Residue swaps on a three-helix minibinder for an AlpA-family regulator

The target is a transcriptional regulator of the AlpA family from Rhodanobacteraceae, and the sequence used may be only one domain of it. The binder is a minibinder of 91 residues.

Target sequence: MTACTEATVGTPAHDRIVSFPELKKDWGIRFSRVHLARLEKAGRFPRRLCLGHGTVGWLTSELAQYLASHAAARSEVAV

Starting binder, the first reference: SNASAGEIARQKRELDARLDRAHALIQQRLRAMRRSGMSAAERIRRVRILLERSAREMVKVVPERFVAEVRSEFDKAFRLMVLDIRDEANQ

Structure prediction before any mutation:
Amino acid sequence: MTACTEATVGTPAHDRIVSFPELKKDWGIRFSRVHLARLEKAGRFPRRLCLGHGTVGWLTSELAQYLASHAAARSEVAV
Amino acid sequence: SNASAGEIARQKRELDARLDRAHALIQQRLRAMRRSGMSAAERIRRVRILLERSAREMVKVVPERFVAEVRSEFDKAFRLMVLDIRDEANQ
Repeated sequence: MTACTEATVGTPAHDRIVSFPELKKDWGIRFSRVHLARLEKAGRFPRRLCLGHGTVGWLTSELAQYLASHAAARSEVAV
Repeated sequence: SNASAGEIARQKRELDARLDRAHALIQQRLRAMRRSGMSAAERIRRVRILLERSAREMVKVVPERFVAEVRSEFDKAFRLMVLDIRDEANQ
């Protein structure tokens, strides 16, 4: 099951769309738009969703998963 | 067209590195233009020239199979840099 419209099976109350300005301000992810686009193409950052009417951004669940995976990789050293 | 899958993959990695370096250098030039007080409109005009020139030079040195991708990536970079410049101007 891949992502659907806002009526997906998952837990809708946890997911919302994070815009690019919000990514910098609220998530601290300060990539330029060019760098971000290249990471998405390479599969190294979650792909953004395009919902129409100019609504574009990332699911909070996928951003959280992205950050958790990076935190886990850092923790491999067992401190 | 005789290139192996492994050689094509190596060429693709090299292309991606070239694109990353070219875009990073142009971003450095944009930051310098902003620090010098250059207007957003002038920065957009200059960055278009820089990206077009960089794309022309890169297509001369990459395998033909990647020429369309190079052009597409530089066009995309221009659009995204314009958005970033406009955001800065609105702060």

Every structure and every outcome described here is computed by a structure prediction model; none has been measured in an assay.

The first candidate carries two swaps, p.His23Phe in helix 1 and p.Asp84Asn in helix 3. Binding to the target under this pair is predicted to be severely impaired, so the starting binder remains the reference. In the reference, His23 packs against target Val34, while Asp84 forms a salt bridge with target Arg33 and also hydrogen-bonds to that residue's backbone. With both swaps in place the model finds no placement it trusts, so the new contacts cannot be read. A likely contributor is the lost negative charge at 84, since asparagine cannot form a salt bridge with Arg33, but the pair does not separate the two effects.

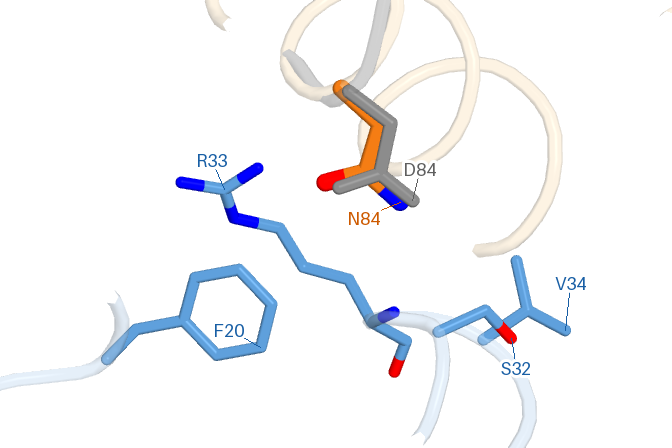
p.Asp84Asn laid onto the earlier design's pose, with the old side chain gray, the new one orange and target residues Phe20, Ser32, Arg33 and Val34 blue. Here and below, any dashes link polar atoms that lie close in one sampled model; the description keeps to bonds found in a majority of the models.

The next candidate combines p.Gln27Pro in helix 1 with p.Asp87Glu in helix 3. After these swaps, the binder is predicted to show a large loss in affinity relative to the reference, which stays as it is. Gln27 had hydrogen-bonded to target Ser32, and Asp87 had paired its charge with target Arg33. Neither interaction can be traced in the candidate, because its predicted pose is unreliable. The glutamate at 87 keeps the negative charge, so the proline is the more obvious suspect: it tends to break helices, and it has no polar side chain to offer Ser32.

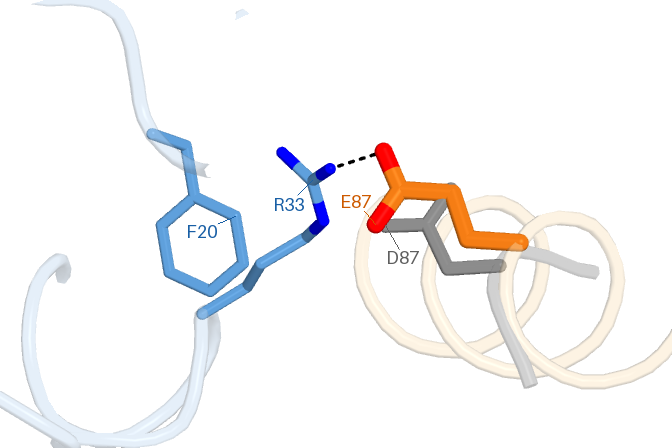
p.Asp87Glu, with target residues Phe20 and Arg33.

Another candidate has p.Ala41Ser in helix 2 and p.Ser72Ala in helix 3. Under these swaps, binding to the target is predicted to be better, and both are carried forward into a new reference. Neither position has a steady contact with the target, before or after. The interface therefore offers no explanation for the gain. An indirect effect on the binder's own fold is possible, but nothing in the contacts shows it.

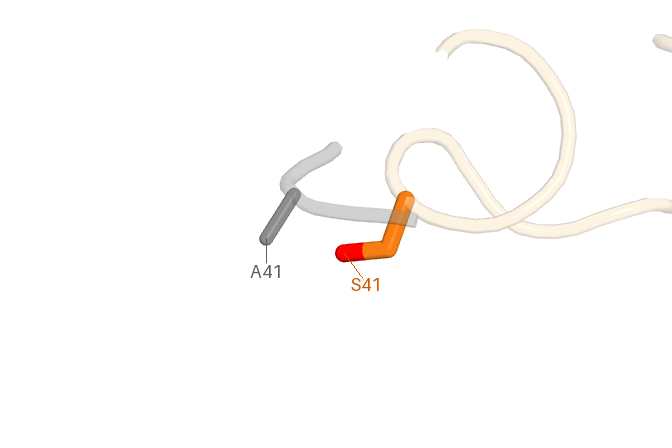
p.Ala41Ser, where no target residue is close enough to be drawn.

Next come p.Leu15Val and p.Ala24Asp, both in helix 1. If they were made, binding of this binder to the target would probably be badly compromised, so the reference does not change. Leu15 does not touch the target, and neither does Val15. The new Asp24 does gain a salt bridge with target Arg38, but its neighbors pay for it: Asp16 shifts its salt bridge from Arg38 to target Lys41, Leu19 no longer packs on Arg38, and His23 comes away from Val34. An added charge pair apparently does not make up for the packing lost around it.

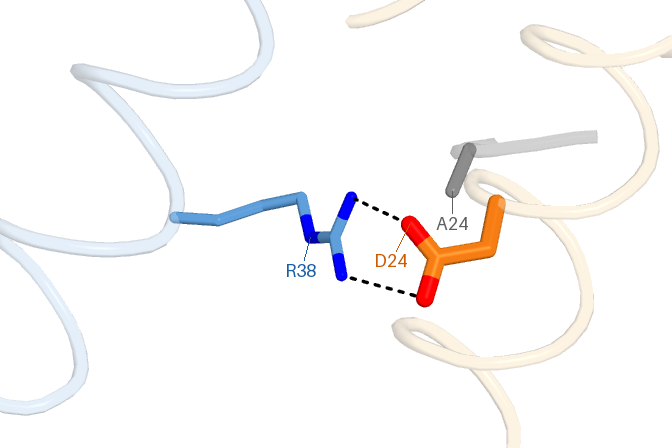
p.Ala24Asp, with target residue Arg38.

The following candidate changes two neighbors in helix 1, p.Asp16Phe and p.Ala17Leu. Binding to the target under these swaps is predicted to be much impaired, and the reference is kept. Asp16 holds a salt bridge with target Arg38, whereas Ala17 has no steady contact. The candidate's pose is too uncertain to show what Phe16 or Leu17 would touch. Phenylalanine carries no charge to pair with Arg38, which may account for part of the loss, though the added bulk at 17 could matter too.

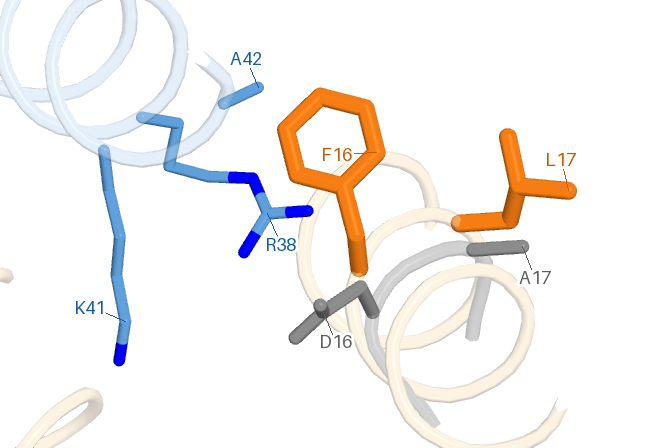
p.Asp16Phe and p.Ala17Leu, with target residues Arg38, Lys41 and Ala42.

In helix 3, a candidate takes p.Leu80Ile together with p.Leu83Met. After these swaps, the binder is predicted to show a large loss in affinity relative to the reference, which stands. Leu80 packs against target Arg33 and Val34; Leu83 packs on Arg33 and hydrogen-bonds to it through its own backbone. No dependable pose comes back for the candidate. Both replacements are still hydrophobic, so greasiness alone does not seem to satisfy this surface. Side-chain shape may be what counts, but the contacts cannot confirm it.

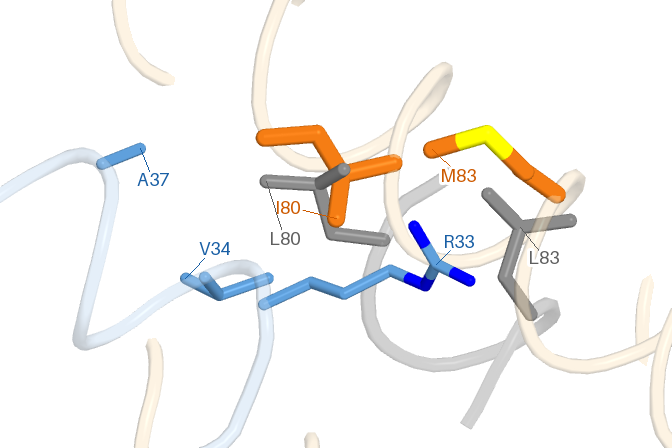
p.Leu80Ile and p.Leu83Met, with target residues Arg33, Val34 and Ala37.

Back in helix 1, the swaps are p.Leu19Ala and p.Asp20Leu. Under them, binding to the target is predicted to be far worse, and the reference holds. Both original residues serve target Arg38: Leu19 packs against it, and Asp20 both packs on it and forms a salt bridge. The model cannot place the candidate with confidence. Alanine is too small to give Leu19's coverage and leucine has no charge, so Arg38 probably loses support from two sides at once.

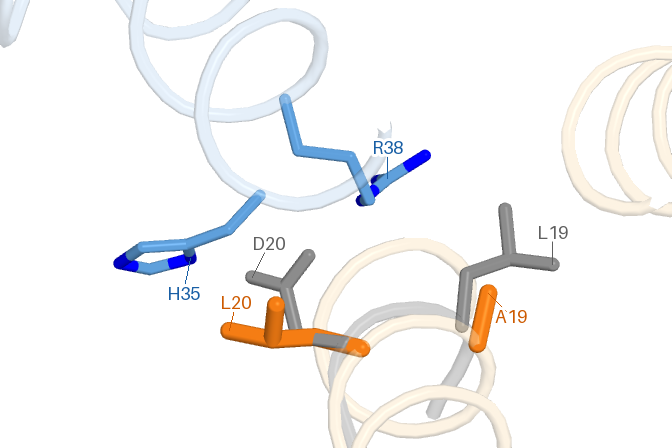
p.Asp20Leu and p.Leu19Ala laid onto the earlier design's pose, with target residues His35 and Arg38.

A further helix 3 pair is p.Lys76Glu with p.Leu83Phe. If these swaps were made, binding of this binder to the target would probably be about the same, and with no clear gain the reference is retained. Lys76 has no steady contact, whereas Glu76 forms a salt bridge with target Lys41, and binder Lys12 no longer crowds that lysine with a like charge. Against this, Glu69 drops its own salt bridge with Lys41, and Phe83 still packs on Arg33 but without the backbone hydrogen bond. The gains and losses plausibly cancel.

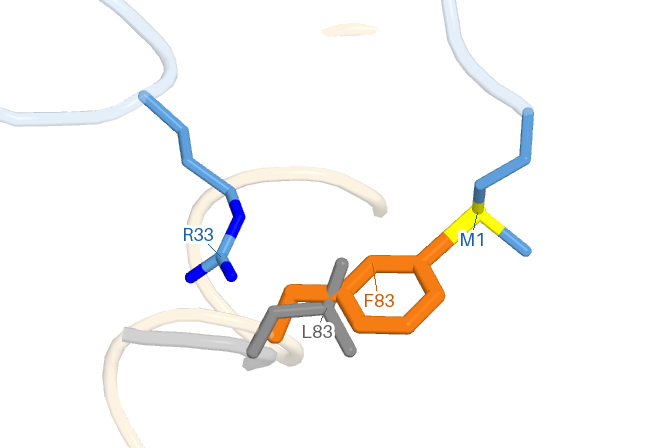
p.Leu83Phe, with target residues Met1 and Arg33.

The next candidate pairs p.Gln27Glu in helix 1 with p.Lys76Gln in helix 3. Binding to the target under these swaps is predicted to be improved, and both join the reference. Glu27 keeps the hydrogen bond to target Ser32. Gln76 makes only glancing contact with target Lys41, where Lys76 had none that was steady, and Leu83 loses its backbone hydrogen bond to Arg33. On contacts alone this is hardly a richer interface. The binder does become more negative opposite a target surface rich in arginine and lysine, which may be the benefit, but the share of each swap is unknown.

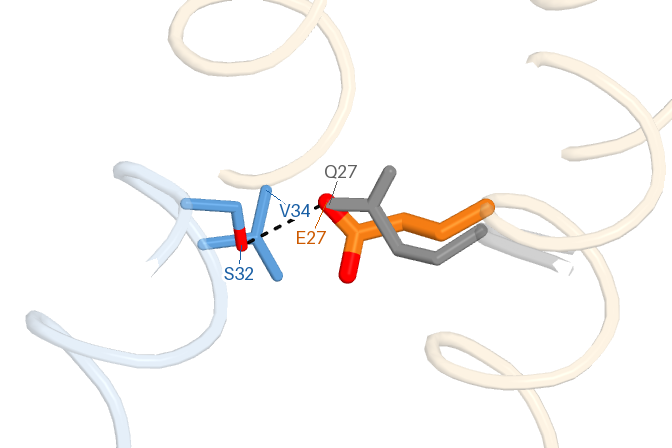
p.Gln27Glu, with target residues Ser32 and Val34.

Two shorter acids are then placed in helix 3, p.Glu73Asp and p.Gln76Asp. After these swaps, the binder is predicted to show a loss in affinity relative to the reference, which is unchanged. Glu73 forms salt bridges with both target Arg38 and target Lys41; Asp73 keeps only the one with Arg38. Asp76 has no steady contact, despite its charge. Aspartate is shorter than glutamate, and here it probably falls short of Lys41.

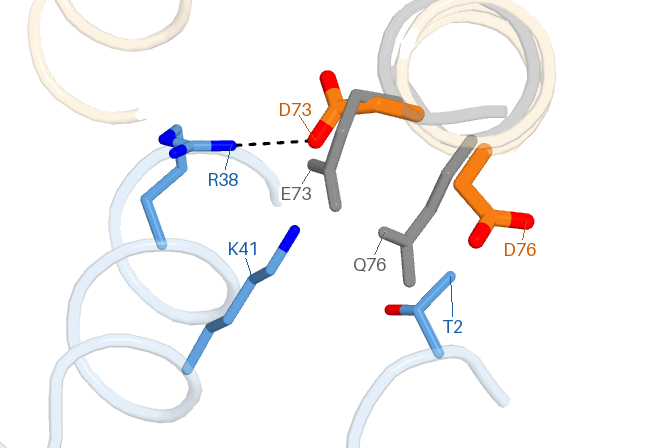
p.Glu73Asp and p.Gln76Asp, with target residues Thr2, Arg38 and Lys41.

In helix 1, p.Asp20Asn is combined with p.Glu27Gln, which returns position 27 to its starting residue. Under this pair, binding to the target is predicted to be far worse, so the reference stays put. Gln27 still hydrogen-bonds to target Ser32. At position 20, the salt bridge and packing on target Arg38 give way to a hydrogen bond alone. Each swap removes a negative charge, and a neutral amide is likely a weak substitute for an acid facing Arg38.

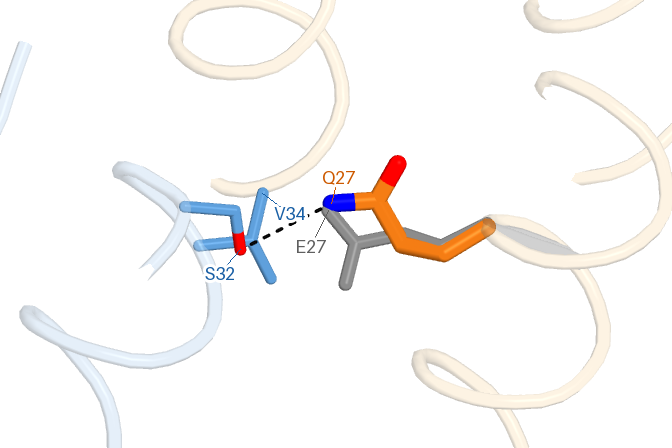
p.Glu27Gln, with the old binder laid onto the new pose and target residues Ser32 and Val34.

Larger hydrophobic residues are tried in helix 3 with p.Ala77Val and p.Leu80Phe. If they were made, binding of this binder to the target would probably be heavily compromised, and the reference is not replaced. Val77 only brushes target Val34, as Ala77 did. Phe80 keeps its packing on Arg33 and Val34 and even adds target Ala37 and Arg48, while Glu27 loses its hydrogen bond to Ser32. More contact does not mean a better prediction here; the added bulk may disturb the fit elsewhere.

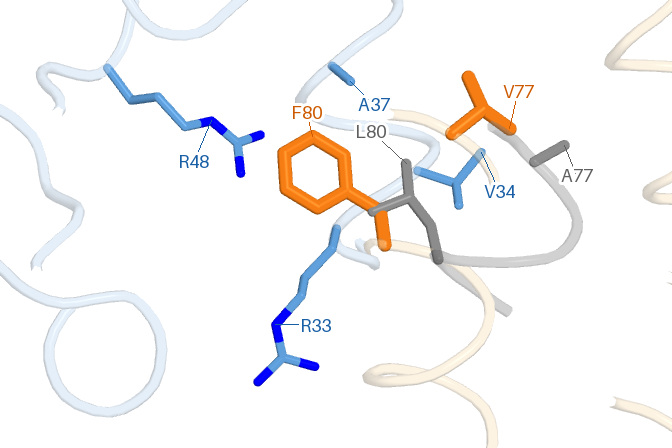
p.Leu80Phe and p.Ala77Val, with target residues Arg33, Val34, Ala37 and Arg48.

The next candidate has p.Glu27Asp in helix 1 and p.Glu73Phe in helix 3. Binding to the target under these swaps is predicted to be greatly impaired, leaving the reference in place. Glu27 had bonded to target Ser32, and Glu73 had bridged target Arg38 and Lys41. The candidate's pose is not reliable enough to compare. Phenylalanine at 73 gives up the charge that both basic residues were using, a probable cost, while the shorter acid at 27 may add to it.

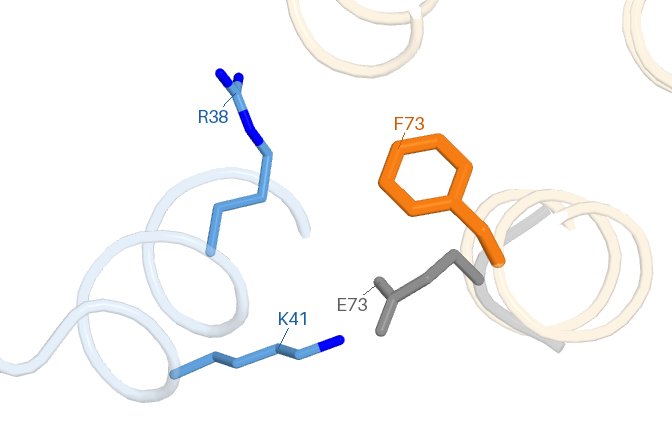
p.Glu73Phe, with target residues Arg38 and Lys41.

Position 80 is revisited with p.Asp20Tyr in helix 1 and p.Leu80Phe in helix 3. After these swaps, the binder is predicted to show a large loss in affinity relative to the reference, which remains. Tyr20 still packs on target Arg38 but has no salt bridge. Phe80 again reaches Ala37 and Arg48 as well as Arg33 and Val34. Glu27 picks up a salt bridge with Arg38, yet Asp16 loses both its salt bridge and its backbone hydrogen bond to that residue, and Leu19 loses its packing. Packing without charge at 20 seems a poor exchange.

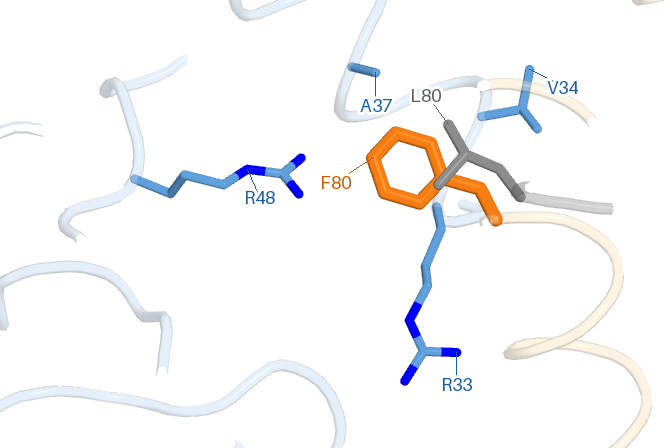
p.Leu80Phe, with target residues Arg33, Val34, Ala37 and Arg48.

Adjacent residues in helix 3 change next, p.Leu83Arg and p.Asp84Asn. Under these swaps, binding to the target is predicted to be far worse, and the reference is kept. Leu83 packs on target Arg33, and Asp84 engages the same residue by salt bridge, packing and a hydrogen bond to its backbone. No trustworthy pose emerges. The pair adds a positive charge near Arg33 and removes a negative one, so electrostatic repulsion is a reasonable explanation.

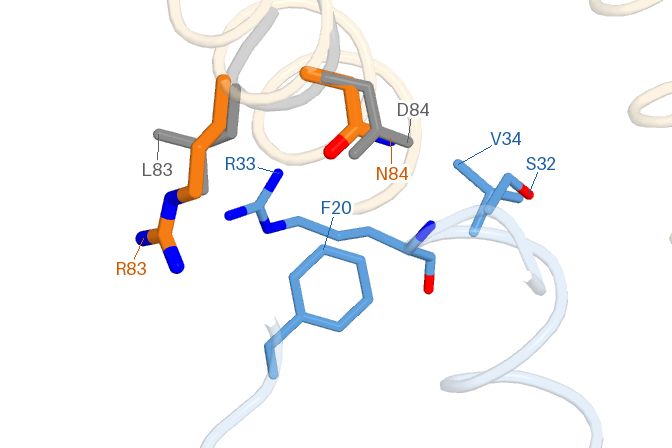
p.Asp84Asn and p.Leu83Arg laid onto the earlier design's pose, with target residues Phe20, Ser32, Arg33 and Val34.

The following candidate brings back p.His23Phe in helix 1, now with p.Gln76Glu in helix 3. If these swaps were made, binding of this binder to the target would probably be improved, and both enter the reference. Phe23 packs on target Val34, as His23 did, and also on Arg38. Glu76 replaces a glancing touch with a salt bridge to target Lys41 and a hydrogen bond to target Thr2. Asp16 loses its backbone hydrogen bond to Arg38 but keeps its salt bridge. Wider aromatic packing and a new charge pair both fit the gain, though neither is isolated.

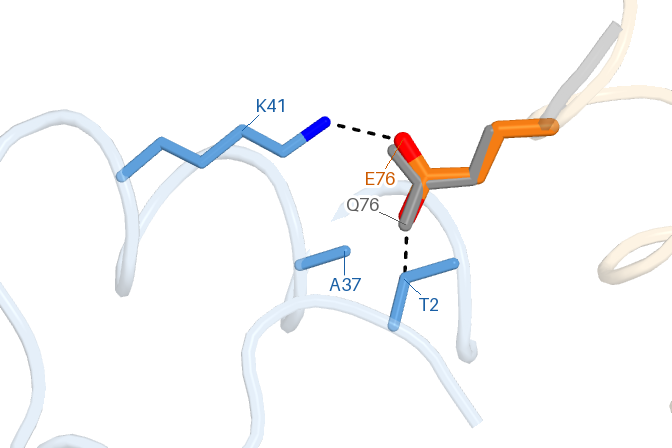
p.Gln76Glu, with target residues Thr2, Ala37 and Lys41.

Two tyrosines are then introduced, p.Glu27Tyr in helix 1 and p.Glu73Tyr in helix 3. Binding to the target under these swaps is predicted to be strongly impaired, so the reference is not updated. Tyr27 packs on target Ser32 and Val34 and hydrogen-bonds to the backbone of Val34. Tyr73 still packs on Lys41 but has lost the salt bridges to Arg38 and Lys41. Asp16 regains its backbone hydrogen bond to Arg38. These new contacts evidently do not compensate, perhaps because two negative charges are gone from a basic surface.

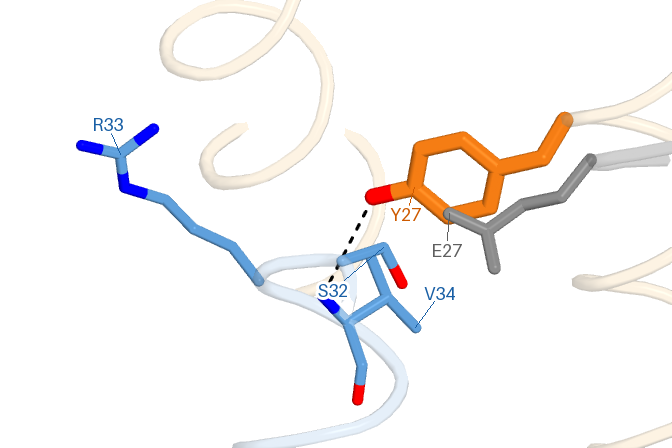
p.Glu27Tyr, with target residues Ser32, Arg33 and Val34.

The overall best is therefore the reference carrying p.His23Phe, p.Gln27Glu, p.Ala41Ser, p.Ser72Ala and p.Lys76Glu relative to the starting binder. It is predicted to bind far better than that start, with a confidently modelled interface.

Final binder: SNASAGEIARQKRELDARLDRAFALIEQRLRAMRRSGMSASERIRRVRILLERSAREMVKVVPERFVAEVRAEFDEAFRLMVLDIRDEANQ

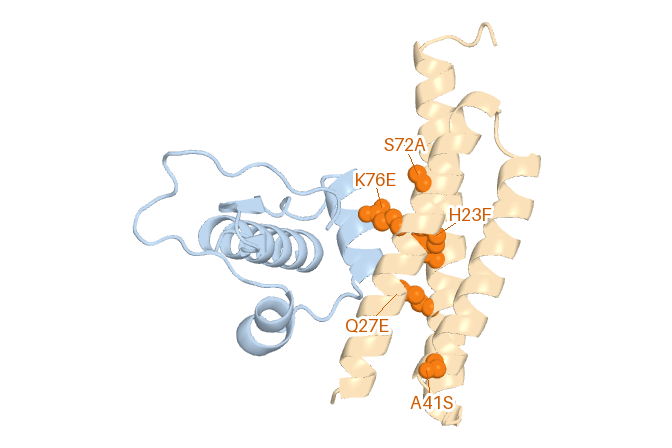
The whole final complex, with the target pale blue, the binder pale orange and the side chains that differ from the start shown as orange spheres.

What this target wants, as far as the predictions go, is a negatively charged binder face around a small hydrophobic center. In helix 1, Asp16 and Asp20 pair with target Arg38. Asparagine, leucine and tyrosine at 20 all come with large predicted losses, always alongside another swap, so keeping the aspartate is the favored choice. In helix 3, Glu73 serves both Arg38 and Lys41, and Glu76 reaches Lys41 and Thr2. Glutamate looks preferable to aspartate at both positions, and aromatic residues at 73 fare badly in the pairs tried.

At the other end of helix 3, Asp84 and Asp87 hold target Arg33. Asparagine at 84 appears in two poorly predicted pairs. One of its partners, p.His23Phe, later sits in an improved design, which casts more suspicion on the asparagine without proving the point. The one swap at 87 came with a proline, so it says little about that position.

Between the charges, target Val34 and the flank of Arg33 favor medium-sized hydrophobic residues: Leu80, Met81 and Leu83, with small Ala77 beside them. Isoleucine and phenylalanine at 80 both accompany large losses. Position 83 may be more forgiving, since phenylalanine there appears in a pair that breaks even, but arginine is best avoided. Leu19 packs on Arg38 and is worth keeping, and an aromatic at 23 can cover both Val34 and Arg38. At 27, glutamate bonds to Ser32 and sits in every design since it was adopted, while proline, aspartate and tyrosine all appear in failing pairs.

The predictions favor keeping the acids matched to Arg33, Arg38 and Lys41, avoiding new positive charge near them, and not counting extra contacts as a gain in themselves. The improvement from p.Ala41Ser and p.Ser72Ala, away from the interface, remains unexplained. Because every candidate changed two residues together, single swaps at 20, 80 and 84 would be the most informative next comparisons.